User: The target is a bacterial protein of the DUF2203 family, possibly a single domain of it, and the binder is a 94-residue minibinder.

Target sequence: MPRRHFTPKQANRTLPLVRRIAADILAAGDELRSLGETPPAESVQALRQRIRDLMDELESIGCSWRDWDFETGLVDFPARIDGRPVLLCWRSDEETITWYHTPEGGYAARRPIPADLL

Starting binder: MKVEEYLEAIRKEFSKGDLKKVLELLRELIKADSKNKDKIKEALKMFVNFIFLKDIDPDEKSIKSFIKELREESPVLKELADALEKKIKALKKR

Modelled complex:
């Protein structure tokens, strides 16, 4: 269970760091897509380790990478709104974190964060 | 359940690393809309990345069984199954 929760303001203050990590993950995703049919084993292993390390870095901050095709960048931040556990939802092409969803609803059901909490 | 809801459920399960559950959701996605080549291809691309990043043995019996089922589902999905098998074999450790 994540033990760390963010307010929307805390998540947005963390975003410059998260954005940098997300950019590195997406760059590694580009490398993954560029692998030929028989890539050198050492190159494959290094790429795997780099992506895992970057995803672990996000986890150590308290947030989670959700984009498993590594093309867009989708990061969730555990939070509470009106006392209920939610996930603040950021897509890497968005300037700030302004959306949230329930854990069950996921990205497709995300809603705007109330403006007074930003 | 709609295709997008299956994709979301699959994304959630990738984080947990449960191969059995991921394969169940993939089968349900295919059953729900076996003609949706684009969405099935999207899910399979994520599955390759899941195998890669969770360091799952690409020779697992359950994976081989899934590829066989996908190949047999239709001519459209046979092409995707062949591509999936090739990608997974390229990830194999030495």
């Amino acid at each position: 269970m994540p033990r760390r929760h963010f307010t929307p303001k805390q998540a947005n203050r963390t975003l410059p760091l998260v954005r940098r990590i997300a950019a590195d993950i997406l760059a590694a995703g580009d490398e993954l897509r560029s692998l030929g049919e028989t890539p050198p084993a050492e190159s494959v292993q290094a790429l795997r380790q780099r992506i895992r390390d970057l995803m672990d870095e996000l986890e150590s901050i308290g947030c989670s990478w959700r984009d498993w095709d590594f093309e867009t960048g989708l990061v969730d931040f555990p939070a509470r709104i009106d006392g209920r556990p939610v996930l603040l939802c950021w897509r890497s092409d968005e300037e700030t974190i302004t959306w949230y969803h329930t854990p069950e609803g996921g990205y497709a059901a995300r809603r705007p964060i109330p403006a007074d909490l930003l | 359940m709609k295709v997008e809801e299956y994709l979301e459920a699959i994304r959630k399960e990738f984080s947990k690393g449960d191969l059995k559950k991921v394969l169940e959701l993939l089968r349900e996605l295919i059953k729900a809309d076996s003609k949706n080549k684009d969405k099935i291809k999207e899910a399979l691309k994520m599955f390759v990345n899941f195998i890669f990043l969770k360091d799952i043995d690409p020779d697992e019996k359950s994976i081989k069984s899934f590829i066989k089922e996908l190949r047999e589902e239709s001519p459209v999905l046979k092409e995707l199954a062949d591509a999936l098998e090739k990608k997974i074999k390229a990830l194999k450790k030495r």

What is the site like?

Model: On the target, helices supply hydrophobic L32, V44 and I51 alongside R48 and R52. Loops contribute R66, W68, D69, F70, E71 and the stretch from P103 to A109. Every structure and binding outcome discussed here is a computational prediction, not a measurement.

User: What does F14Y do in the binder's first helix?

Model: It underperforms in silico, so the start remains the running best. F14 rests against the target's W68. The added hydroxyl may suit that spot poorly, but the variant has no reliable pose to show why.

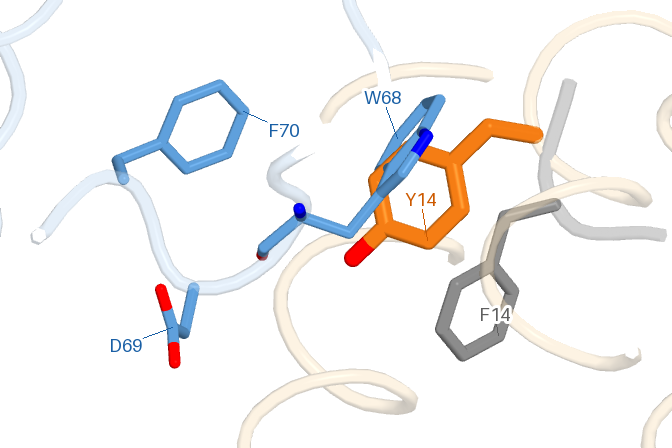
F14Y overlaid on the earlier pose near target W68, D69 and F70, with the old side chain gray, the new one orange and target residues blue. Here and below, any dashes link polar atoms that lie close in one sampled model; the text goes by what most predictions agree on, which may be fewer bonds.

User: And E8D, in the same helix?

Model: The calculation favors it, and it becomes the running best. E8 lies against target G106. D8 keeps that contact and adds hydrogen bonds to the backbone of Y107 and A108. The shorter side chain probably places its carboxylate at a better distance from the loop.

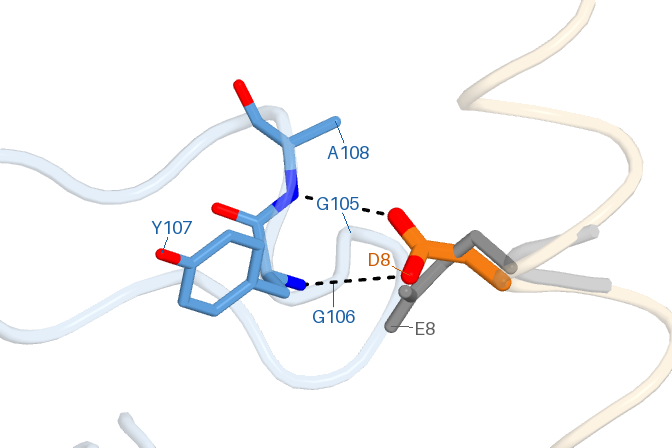
E8D beside target G105, G106, Y107 and A108.

User: What about F52Y in the third helix?

Model: It is strongly disfavored by the calculation. F52 nestles among the target's L32, V44, L47 and R48. No trustworthy pose emerges, but a hydroxyl may be costly in such greasy surroundings.

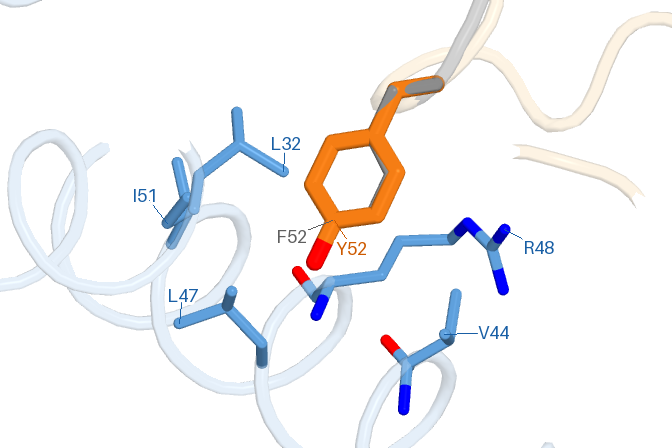
F52Y overlaid on the earlier pose among target L32, V44, L47, R48 and I51.

User: How does K54R fare?

Model: It underperforms badly in silico. K54, in a binder loop, only grazes target R52 and W68, and the variant's placement is uncertain. Those light contacts do not explain so large a drop.

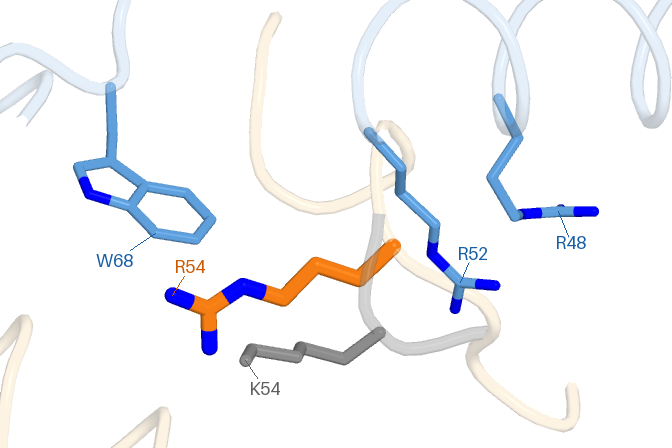
K54R overlaid on the earlier pose near target R48, R52 and W68.

User: What happens with F52E+K86R?

Model: The calculation heavily disfavors the pair, with no dependable pose. One change puts a charge against the target's hydrophobic patch, while the other alters the fifth-helix lysine that forms a salt bridge with target E37. This variant cannot separate their effects.

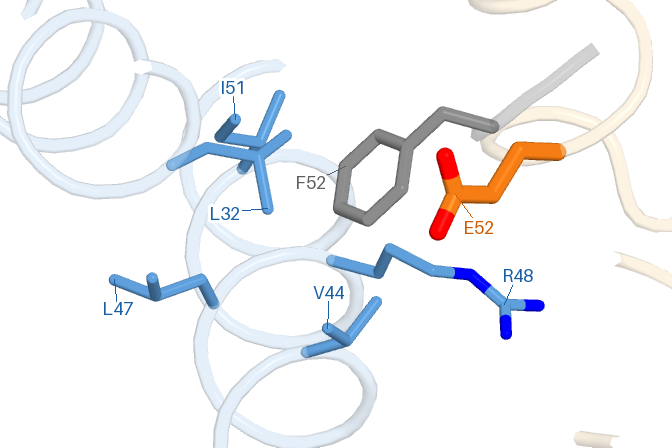
F52E among target L32, V44, L47, R48 and I51.

User: And F14I?

Model: This variant outperforms the running best in silico and replaces it. I14 still contacts target W68, which now also meets the binder's R11 and hydrogen-bonds to its S15, though it loses binder F50. A smaller hydrophobic side chain may let the first helix settle more snugly.

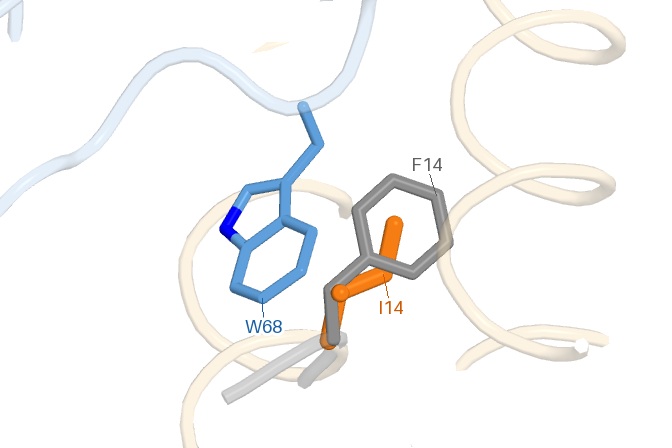
F14I against target W68.

User: What does K12E do in the first helix?

Model: The calculation finds about no difference, so K12 stays. Its hydrogen bond to the backbone of target E104 gives way to a salt bridge with target R66, apparently an even trade.

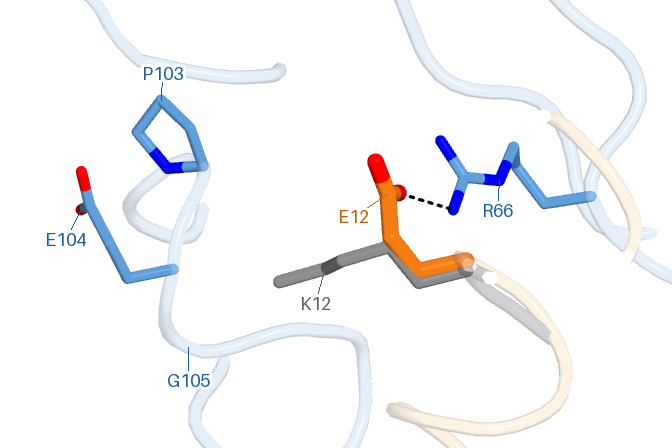
K12E near target R66, P103, E104 and G105.

User: How about D8W?

Model: It is disfavored by a wide margin. Tryptophan lies against target H101, G106 and Y107, but the hydrogen bonds to the backbone of Y107 and A108 vanish, as does the one from binder K12 to target E104. Bulk seems a poor substitute for these polar links.

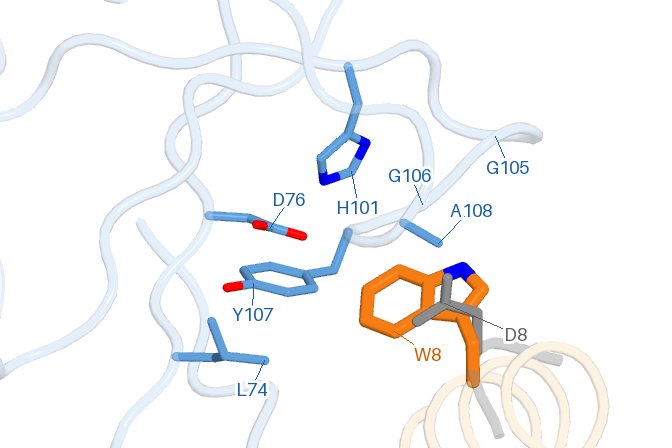
D8W near target H101, G106, Y107 and A108.

User: And K12N?

Model: It is favored by the calculation and joins E8D and F14I in the running best. In place of lysine's link to target E104, N12 hydrogen-bonds to target R66 and the backbone of G105. An amide both donates and accepts hydrogen bonds, which may let it connect the two loops better than lysine or glutamate does.

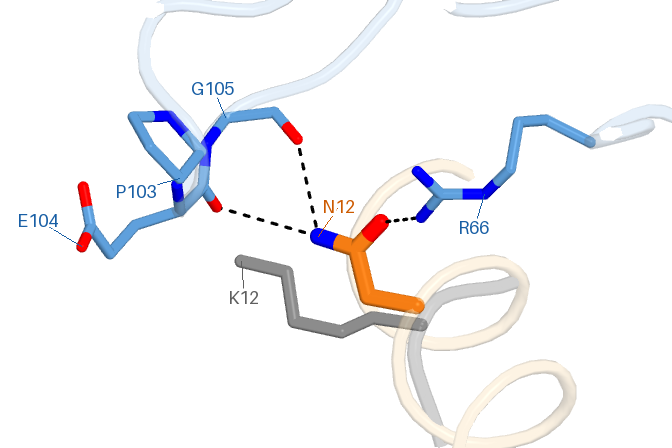
K12N near target R66, P103, E104 and G105.

User: What comes of D8M?

Model: In silico it underperforms severely and yields no reliable pose. Methionine has no carboxylate to offer the backbone of target Y107 and A108, a likely reason.

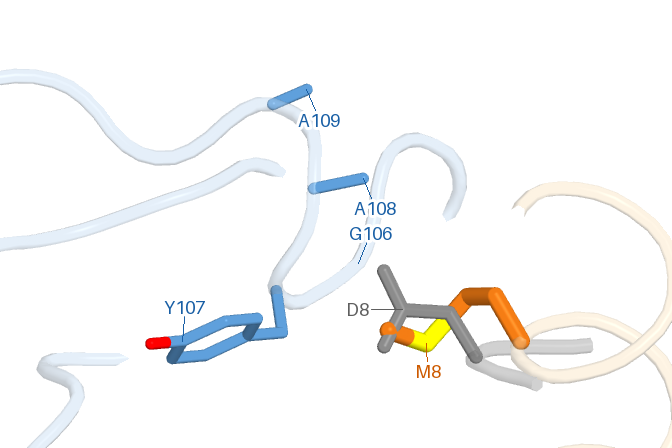
D8M near target G106, Y107, A108 and A109.

User: What about F52Y+R94E?

Model: The calculation strongly disfavors it. Y52 keeps phenylalanine's contacts with target L32, V44 and R48. At the binder's tail, R94 hydrogen-bonds to the backbone of target P39 and touches A41, whereas E94 makes no lasting contact. F52Y already fares poorly alone on an earlier design, so the drop cannot be pinned on R94E.

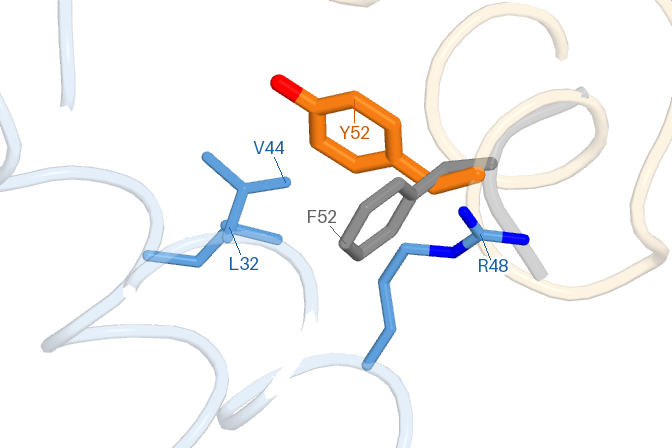
F52Y among target L32, V44 and R48.

User: And F52E by itself?

Model: It underperforms by a large margin in silico. E52 gains a salt bridge with target R48 but loses V44, and the binder's D55 loses its salt bridges to target R48 and R52. The new ion pair apparently cannot repay the lost hydrophobic packing.

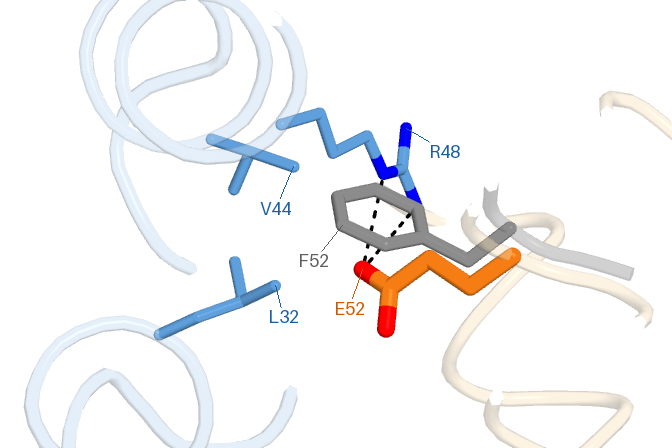
F52E among target L32, V44 and R48.

User: How does D8E+I14S do?

Model: This pair is sharply disfavored by the calculation. E8 reaches target R66 for a salt bridge, but gives up the backbone hydrogen bonds to Y107 and A108 and approaches negatively charged D76. S14 still touches target W68, with less hydrophobic surface. The binder's N12 and S15 also lose hydrogen bonds. Either change could contribute.

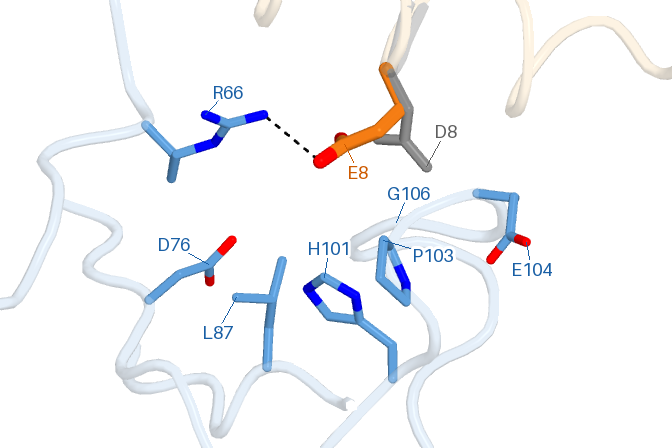
D8E near target R66, D76, H101 and G106, with the old binder overlaid on the new pose.

User: What about R11L+K86H?

Model: It greatly underperforms in silico, and its pose is uncertain. In the running best, R11 lies against target L74 and K86 pairs with target E37. A mostly neutral histidine would probably weaken that salt bridge, but neither change is isolated.

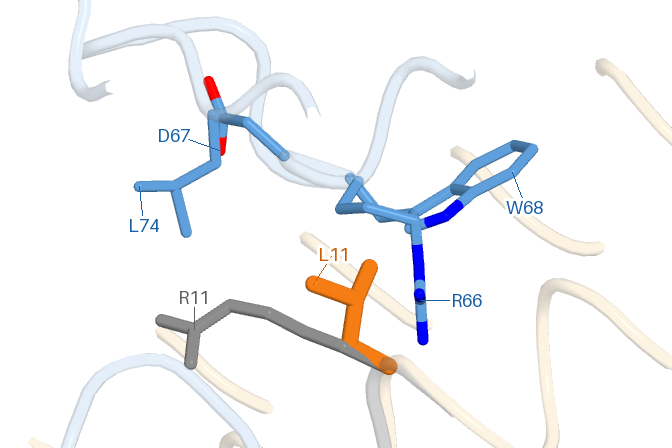
R11L overlaid on the earlier pose near target R66, D67, W68 and L74.

User: And A90F in the fifth helix?

Model: The calculation disfavors it. A90 only brushes target G36, E37, P39 and V44. The ring rests on P39, but the binder's K87 loses its hydrogen bond to the backbone of target L32. The extra bulk may nudge the helix out of place.

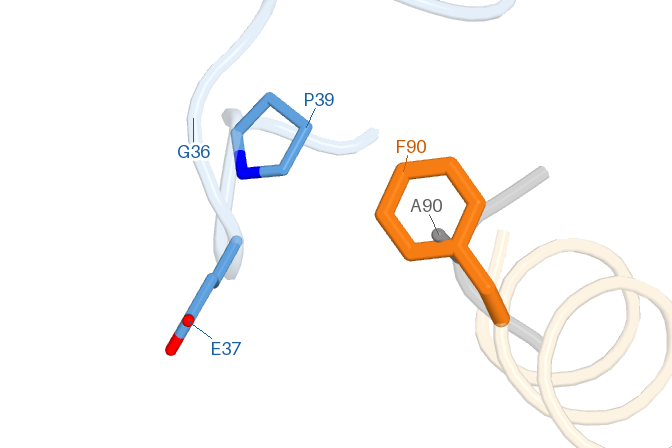
A90F near target G36, E37 and P39.

User: What does E42Q+K93P do?

Model: It outperforms the running best in silico, and both changes carry forward. In the third helix, E42 sits near the target's similarly charged D69, whereas Q42 hydrogen-bonds to it. In the tail, K93 sits near the target's positive R48, whereas P93 makes no persistent contact. Each plausibly relieves a repulsion, though their shares are unknown.

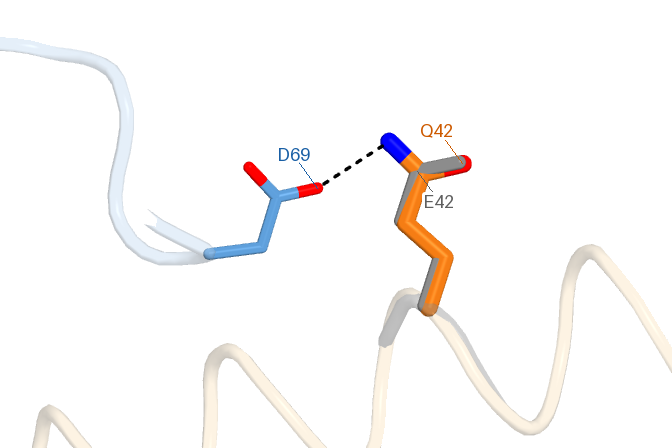
E42Q beside target D69.

User: How about K45R in the third helix?

Model: It comes out roughly level in silico, so K45 stays. Arginine keeps the salt bridge to target E71 and adds one to D69, without a clear predicted benefit.

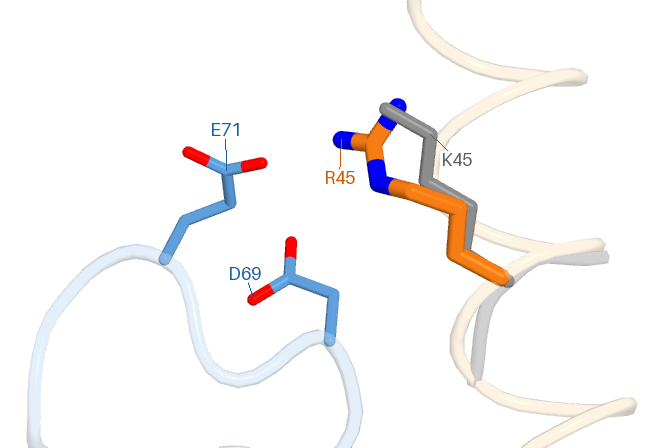
K45R beside target D69 and E71.

User: And F52M?

Model: It is heavily disfavored by the calculation. Methionine still touches target L32 and R48 but loses V44, and binder K87 loses its hydrogen bond to target L32. Taken with tyrosine and glutamate, this suggests that the patch needs both phenylalanine's shape and its nonpolar character.

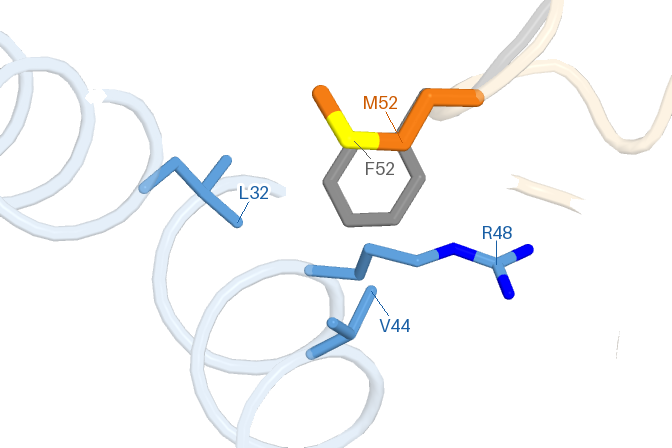
F52M among target L32, V44 and R48.

User: Which design is best overall?

Model: The one carrying E8D+K12N+F14I+E42Q+K93P, which far outperforms the start in silico and has a confidently predicted interface.

Final binder: MKVEEYLDAIRNEISKGDLKKVLELLRELIKADSKNKDKIKQALKMFVNFIFLKDIDPDEKSIKSFIKELREESPVLKELADALEKKIKALKPR

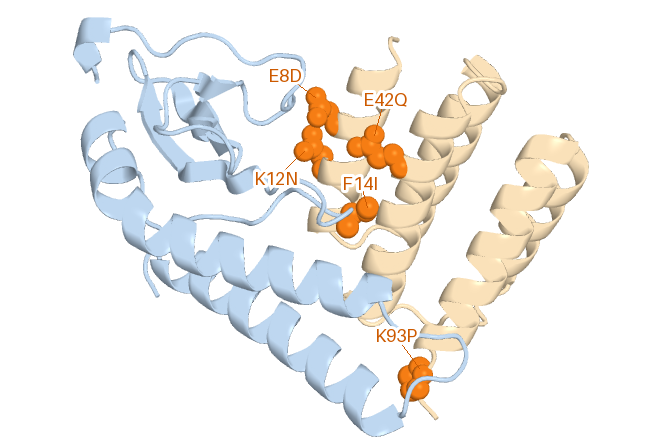
The whole final complex, with the target pale blue, the binder pale orange and side chains that differ from the start as orange spheres.

User: What does this target want from a binder?

Model: The predictions favor phenylalanine at binder position 52, against target L32, V44 and R48. In the first helix, they favor aspartate at 8 for the backbone of target Y107 and A108, asparagine at 12 for target R66 and G105, and a compact hydrophobe such as isoleucine at 14 for target W68.

The modelled interface also uses binder M46, N49 and L53 around target W68, though no variant tests them. Salt bridges join binder K45 to target E71, binder D55 to target R48 and R52, and binder K86 to target E37. Removing like charges at binder positions 42 and 93 is favored as a pair.

The predictions disfavor tyrosine, glutamate or methionine at binder position 52, large hydrophobes at 8, tyrosine at 14, arginine at 54 and phenylalanine at 90. A new salt bridge alone does not reliably improve predicted binding.